Swaps in a minibinder against the Methylosinus copper chaperone PCu(A)C

Target, copper chaperone PCu(A)C: MICIAAAALTRGEASSPIVVAAARCAPTFAGAKVGSCTLVLRNPGRSADRLVAIATDAADRVEIHSMSVADGVMQMRRLPQGVEIAAGATVDFHDRGYHLMLLDLKEPLTAGGSIDADLFFERAGALPVAFRVEDMER

Starting 64-residue binder: QKLEEKLLEYFKEFMENVKKKDGKEKRKEFEKKLKELEKEILEEDNEEYAMMYFFIQREYLRTR

Here is the predicted structure of the unmutated complex.
Amino acid sequence: MICIAAAALTRGEASSPIVVAAARCAPTFAGAKVGSCTLVLRNPGRSADRLVAIATDAADRVEIHSMSVADGVMQMRRLPQGVEIAAGATVDFHDRGYHLMLLDLKEPLTAGGSIDADLFFERAGALPVAFRVEDMER
Amino acid sequence: QKLEEKLLEYFKEFMENVKKKDGKEKRKEFEKKLKELEKEILEEDNEEYAMMYFFIQREYLRTR
Repeated sequence: MICIAAAALTRGEASSPIVVAAARCAPTFAGAKVGSCTLVLRNPGRSADRLVAIATDAADRVEIHSMSVADGVMQMRRLPQGVEIAAGATVDFHDRGYHLMLLDLKEPLTAGGSIDADLFFERAGALPVAFRVEDMER
Repeated sequence: QKLEEKLLEYFKEFMENVKKKDGKEKRKEFEKKLKELEKEILEEDNEEYAMMYFFIQREYLRTR
């Protein structure tokens, strides 16, 4: 048991430098093909990293979008290069107007539930994250 | 009224009235407006409009 150092292997994985918090999605109505999620990324490491891709069984593809408002005009723009997280920085998707857009949604995002996703970083590699689906009735 | 125009109008209403601290009564009304728009979003079947809708809805949930 102790030699299974499966704990030791998980210690290597626990050294992942990217910390994820507040991973949440909005619930969807029946038949919706799009979902929206946000999160907070903190990079306590000494080197910059970049979130470059996201995958989930909940949707065919995930895109990172930036939404901004200038003079009452909504601009939605895809970020094909991903999102950089500088060394020691925190990127709060809400503060930046960034959303993870789940496209061609395969199943509804049910309030109170969760979805699993893999976040792919240039340096940190794959990081599994569970997103909570918020409850509209709260 | 076109769906795109409704989405822009609803986003402006959210930013100007619903997001504010004294907007509790307006939040209930706004939530109802979002729910009523769901059918139009489904019928239009336009990915960009759906993204705008869910962006607004997600921002609303954060303020509620």

All structures and outcomes here were computed from predicted models of the interface, and none was measured.

1. Binding was modelled for E38→M + L61→Y, which hurt it badly. In the starting design, which served as the parent sequence, E38 in helix 2 lay against target F29, and L61 in helix 3 touched target A26 and M136. The mutant could not be placed reliably on the target. Tyrosine may have fitted the leucine's site poorly, but either swap could have been responsible.

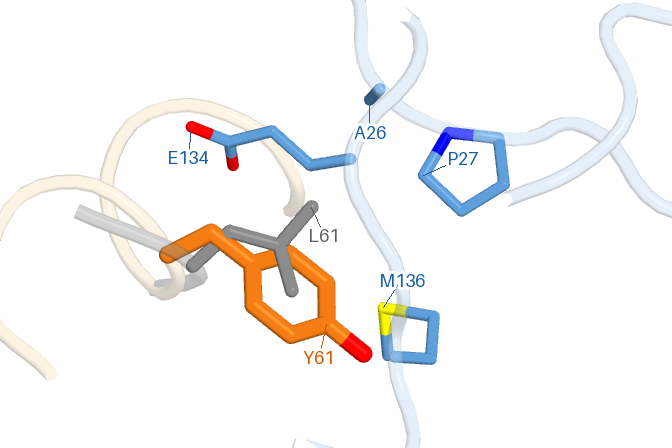
L61→Y overlaid on the parent's pose near target A26, P27, E134 and M136, with the old side chain gray, the new one orange and target residues blue. Throughout, dashed lines are the polar contacts of just the one model drawn; a bond that most other predictions lack is treated as absent in the text.

2. Given E38→S + Y53→F, the binder was predicted to bind far worse. Both original residues, one in helix 2 and one in helix 3, had leaned on the loop residue F29 of the target. Serine shortened one side chain and phenylalanine removed the other's hydroxyl, but with no dependable model of the complex, the cause stayed open.

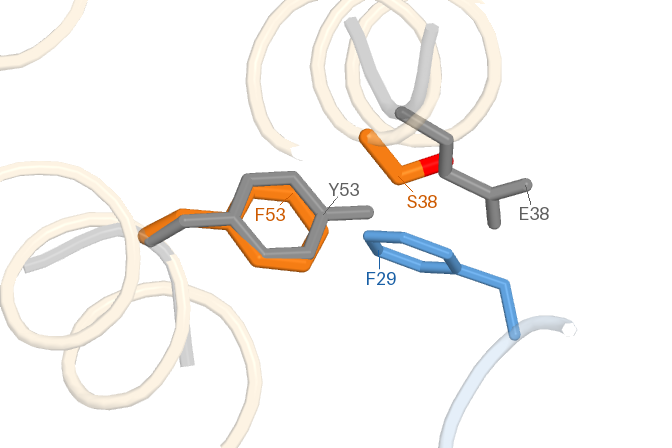
E38→S + Y53→F overlaid on the parent's pose beside target F29.

3. For E31→L + Y53→R, the predicted binding call was much weaker than the parent sequence. E31 in helix 2 had made no consistent contact, whereas Y53 had touched target F29. Trading an aromatic neighbor of that ring for a flexible cation may have been costly, though the mutant's placement was too uncertain to tell.

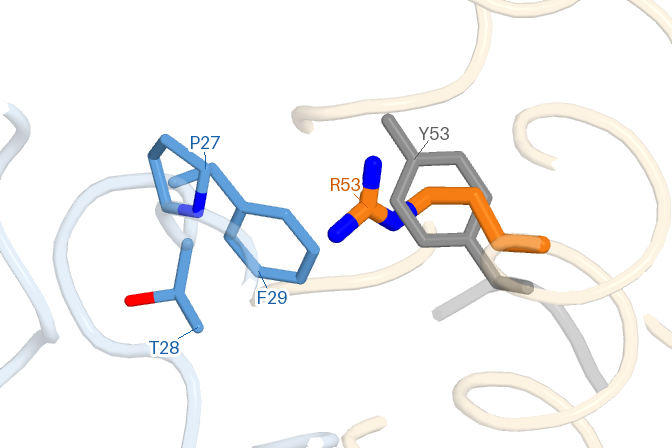
Y53→R beside target P27, T28 and F29.

4. The pair E38→W + R62→Y hurt computed binding. E38 had contacted target F29, and R62, late in helix 3, had rested on target H94 and hydrogen-bonded to it. Two bulky rings replaced flexible, charged side chains, and the model gave no trustworthy picture of where they went.

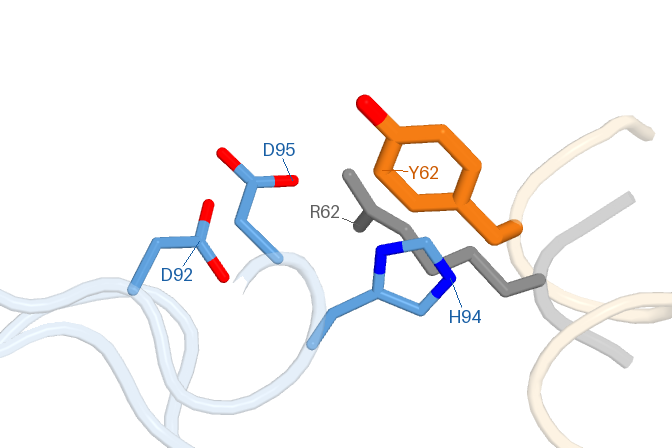
R62→Y near target D92, H94 and D95.

5. With E59→D + L61→I, the binder was expected to bind worse. E59 in helix 3 had hydrogen-bonded to target H94 and H99, while L61 had met target A26 and M136. Aspartate has less reach than glutamate, and both new residues favor helices less than the ones they replaced. Either effect could have mattered, since the binding arrangement was unresolved.

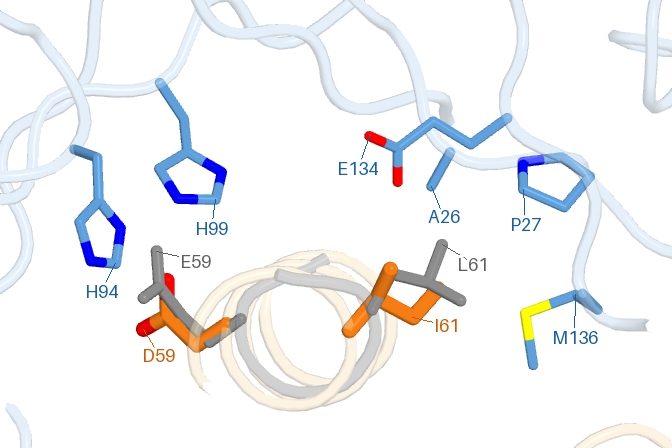
E59→D + L61→I overlaid on the parent's pose near target A26, H94, H99 and M136.

6. The computed verdict on L8→W + E47→W was a large loss of binding. L8 in helix 1 had touched target M74. E47, early in helix 3, had formed a salt bridge with target R61 and contacted target L103, though it also sat near the like-charged target D104. Tryptophan removed both the attraction and the repulsion while adding bulk, and no reliable complex emerged.

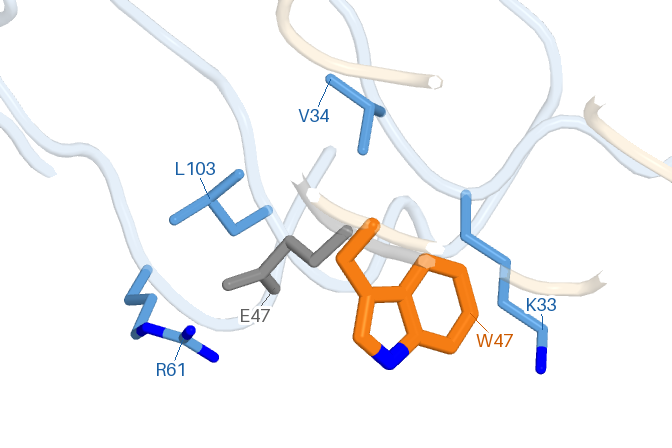
E47→W overlaid on the parent's pose near target K33, V34, R61 and L103.

7. Binding was evaluated for E59→F + R64→Q, and the prediction fell sharply. Phenylalanine could not reproduce the hydrogen bonds from E59 to target H94 and H99. The binder's last residue, R64, had hydrogen-bonded to the backbone of target D135 and M136, and glutamine offered less reach and no charge there. The mutant's position was uncertain, so these remained possible causes only.

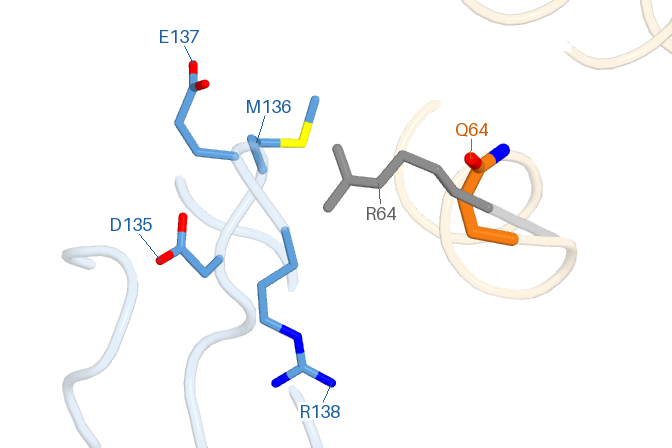
R64→Q overlaid on the parent's pose near target D135, M136, E137 and R138.

8. Carrying E38→D + L42→N, the binder was predicted to bind much worse. Both helix 2 residues had lain against target F29, with L42 also reaching target G31. The model could not settle on a placement. Short polar side chains plausibly offered the ring too little nonpolar surface, and both are poor helix formers.

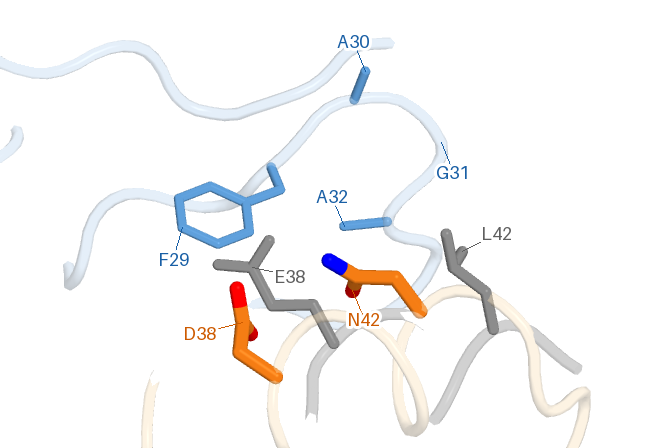
E38→D + L42→N near target F29, A30, G31 and A32.

9. For R58→K + L61→F, predicted binding was greatly weakened. R58 in helix 3 had touched target A26 and H99, hydrogen-bonded to target T38 and formed a salt bridge with target E134. Lysine kept the charge but lacked arginine's branched hydrogen-bonding tip, while phenylalanine put a ring where L61 had met target A26 and M136. No credible arrangement was found to separate the two effects.

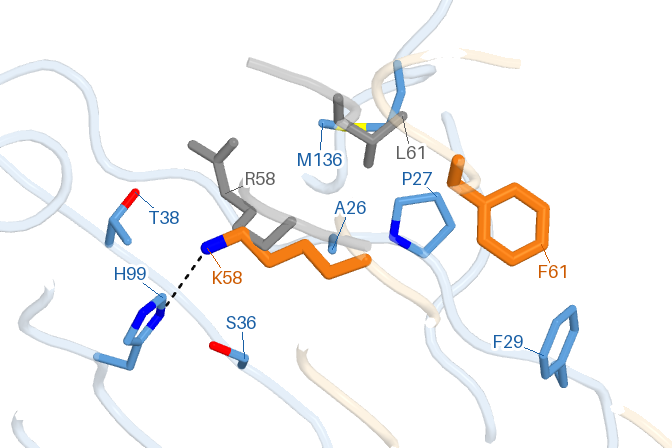
R58→K + L61→F near target A26, T38, H99 and M136.

10. Binding was modelled for L42→K + Q57→L, which helped it. K42 kept the contact with target F29, presumably through its long carbon stem, but no longer reached target G31. In helix 3, Q57 had hydrogen-bonded to the backbone of target P27 and touched target M136. L57 gave up that bond and nestled against target A26 and M136, a nonpolar patch that should suit leucine. Elsewhere, binder L34 and K35 picked up target M136 and binder F11 reached target M67, while binder E47 lost its salt bridge. Neither swap could be credited alone, and both went into the new parent sequence.

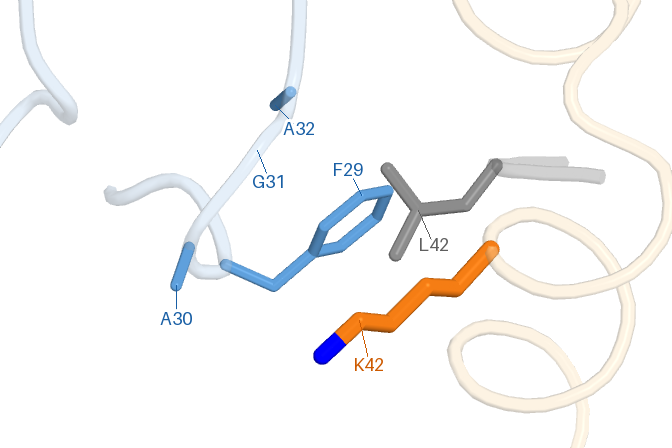
L42→K near target F29, A30, G31 and A32.

11. Given E31→K + F55→Y, the binder was expected to bind better. E31 had by now come to rest on target M136. K31 kept that contact, added a hydrogen bond to the M136 backbone and formed a salt bridge with target E137, so the charge reversal appeared to suit this acidic stretch. Y55 in helix 3 sat against target M67, M76 and H99 just as F55 had, with no evident bond from its hydroxyl. Binder R64 lost its hydrogen bond to the M136 backbone. The lysine offered the clearer explanation, though it was not tested alone, and both swaps were carried forward.

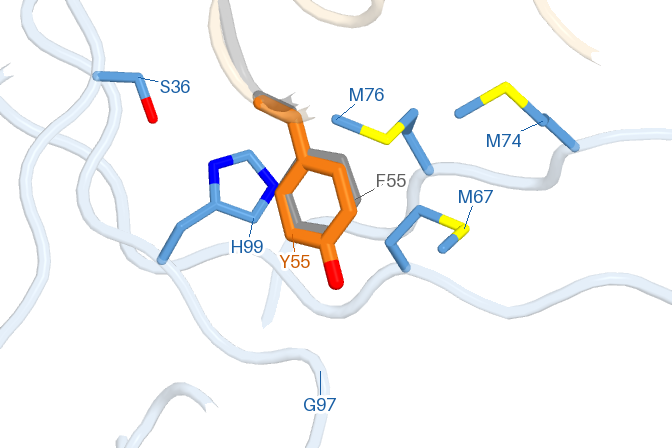
F55→Y among target M67, M74, M76 and H99.

12. For R58→N + R62→I, the predicted call was improved binding over the parent sequence. R58 had been touching target R24, C25 and T38 and pairing with target E134. The shorter N58 hydrogen-bonded to the backbone of target R24 and A26 and lay against C25 and A26, a good use of an amide beside exposed backbone. I62 gave up arginine's salt bridge to target D92 and hydrogen bond to target H94, fitting instead against target R24, T38 and H94. Binder R64 took over the pairing with E134. Removing two positive charges near target R24 may also have helped. The pair became part of the parent sequence.

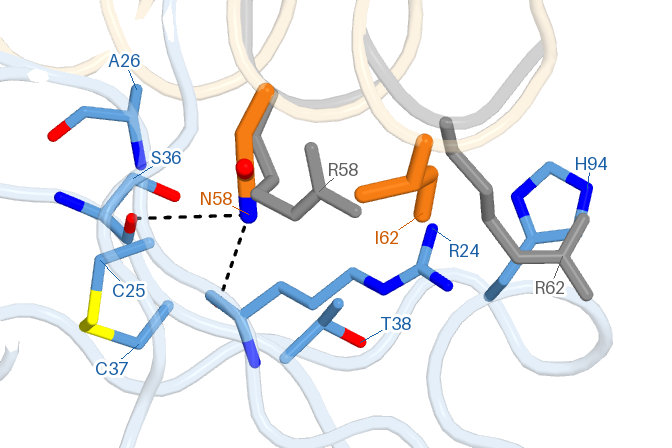
R58→N + R62→I near target R24, C25, A26, T38 and H94.

13. The combination K31→F + F54→W hurt computed binding severely. F31 still touched target M136 and E137 but could make neither the hydrogen bond nor the salt bridge of K31, and binder K35 also lost its pairing with E137. F54 in helix 3 had sat among target T28, F29, A32 and V34. W54 gained a hydrogen bond to the V34 backbone but lost A32, and binder I41 came away from F29. Lost charge pairing and an oversized ring were both plausible causes.

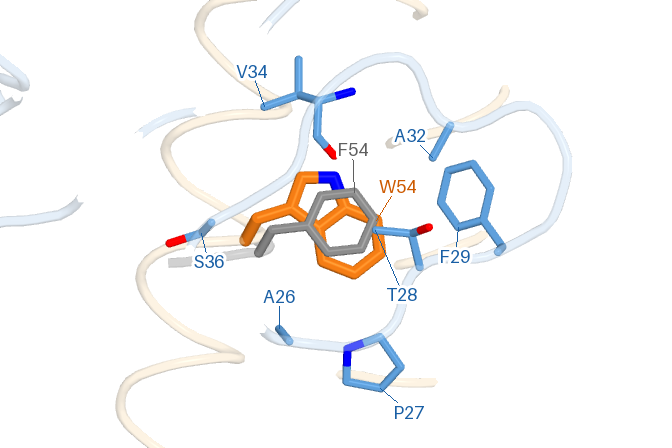
F54→W among target T28, F29, A32 and V34.

14. With E4→Q + E59→L, the binder was predicted to bind about the same. Position 4 in helix 1 only grazed target V73 with either residue. L59 stayed against target H94 without glutamate's hydrogen bond, and binder M51 lost contact with target M76. That hydrogen bond therefore seemed dispensable in this background. The parent sequence was kept.

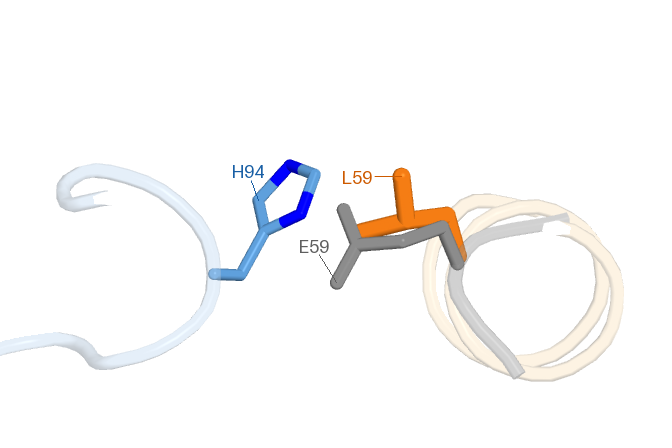
E59→L beside target H94.

15. The computed call for E38→S + R64→D was weaker binding. S38 still touched target F29. R64 had paired with target E134 and hydrogen-bonded to the backbone of target D135 and R138, whereas D64 merely brushed R138. An acid next to that acidic loop was the likelier culprit. Binder N58 also lost its bond to the target R24 backbone, and new contacts from binder K42, M51 and Y53 did not make up the difference.

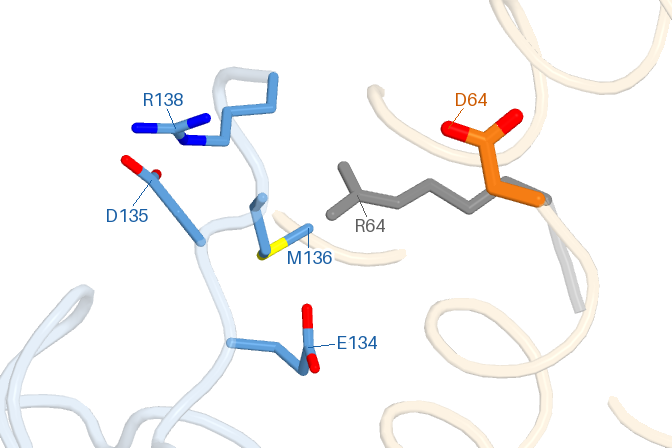
R64→D near target E134, D135, M136 and R138.

16. Binding was evaluated for E38→K + F54→L, which lowered it in the prediction. K38 kept the contact with target F29. L54 touched target V34 and G35 but let go of T28, F29 and A32, suggesting that leucine was too small to fill the phenylalanine's site. Nearby, binder N58 traded its bond to the target R24 backbone for one to target S36, and binder Y55 lost target M76.

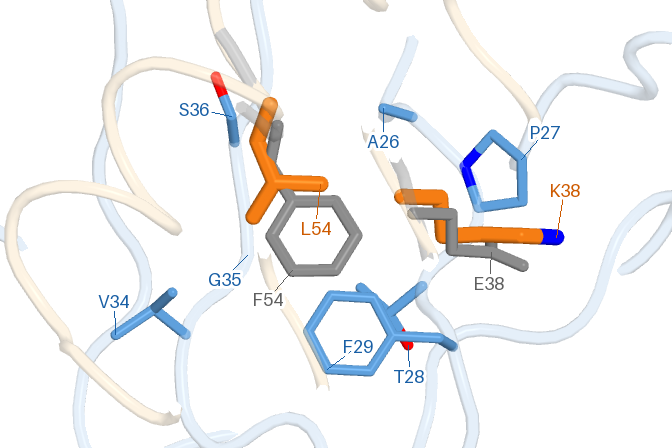
E38→K + F54→L near target T28, F29, V34 and G35.

17. Given E4→S + L61→K, the binder was expected to bind far worse. S4 lost a marginal contact with target V73. L61 had lain against target P27, E134 and M136. K61 left P27 and hydrogen-bonded to the backbone of target D135 and M136, while binder K31 lost its bond to M136 and binder K35 lost its contact with that residue. The new polar bonds may have come at the cost of a better nonpolar fit, although the contacts did not fully explain so large a drop.

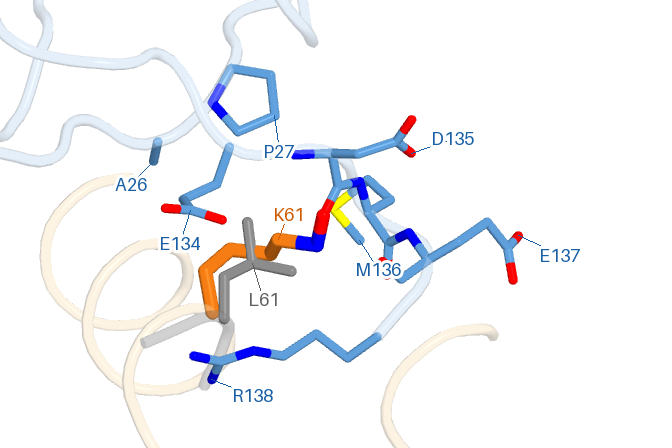
L61→K near target P27, E134, D135 and M136.

The best design overall was mutant 12, carrying E31→K + L42→K + F55→Y + Q57→L + R58→N + R62→I. It had a confidently modelled interface and was predicted to bind far better than the start.

Final binder: QKLEEKLLEYFKEFMENVKKKDGKEKRKEFKKKLKELEKEIKEEDNEEYAMMYFYILNEYLITR

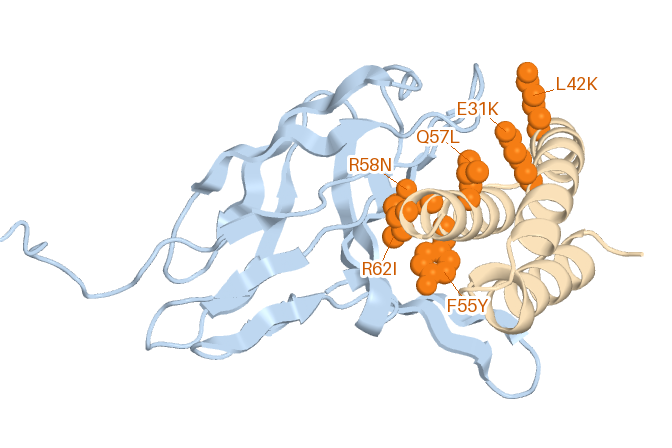
The whole final complex, with the target pale blue, the binder pale orange and the side chains that differ from the start as orange spheres.

The predictions favored a largely nonpolar face built around helix 3. Binder M51, M52, Y55 and I56, backed by L8 and F11, covered the target's methionine-rich strands at M67, M74 and M76. Phenylalanine at binder position 54 fitted the site formed by target T28, F29, A32 and V34, while E38, I41 and K42 also lay against F29. Leucines at 57 and 61 suited the patch around target P27 and M136.

Around that core, the models favored positive side chains at binder 31, 35 and 64, facing target E137 and E134. They also favored a short amide at 58 for the backbone of target R24 and A26, and a compact hydrophobe at 62 beside target H94. Positions 4 and 59 tolerated glutamine and leucine without a gain.

The changes the predictions argued against were a larger or smaller side chain at 54, any of the tested replacements for L61, and loss of the positive charge at 31 or 64. Every mutant that altered E38 or Y53 also fared worse. Because the swaps always came in pairs, each of these single-position preferences remained an inference.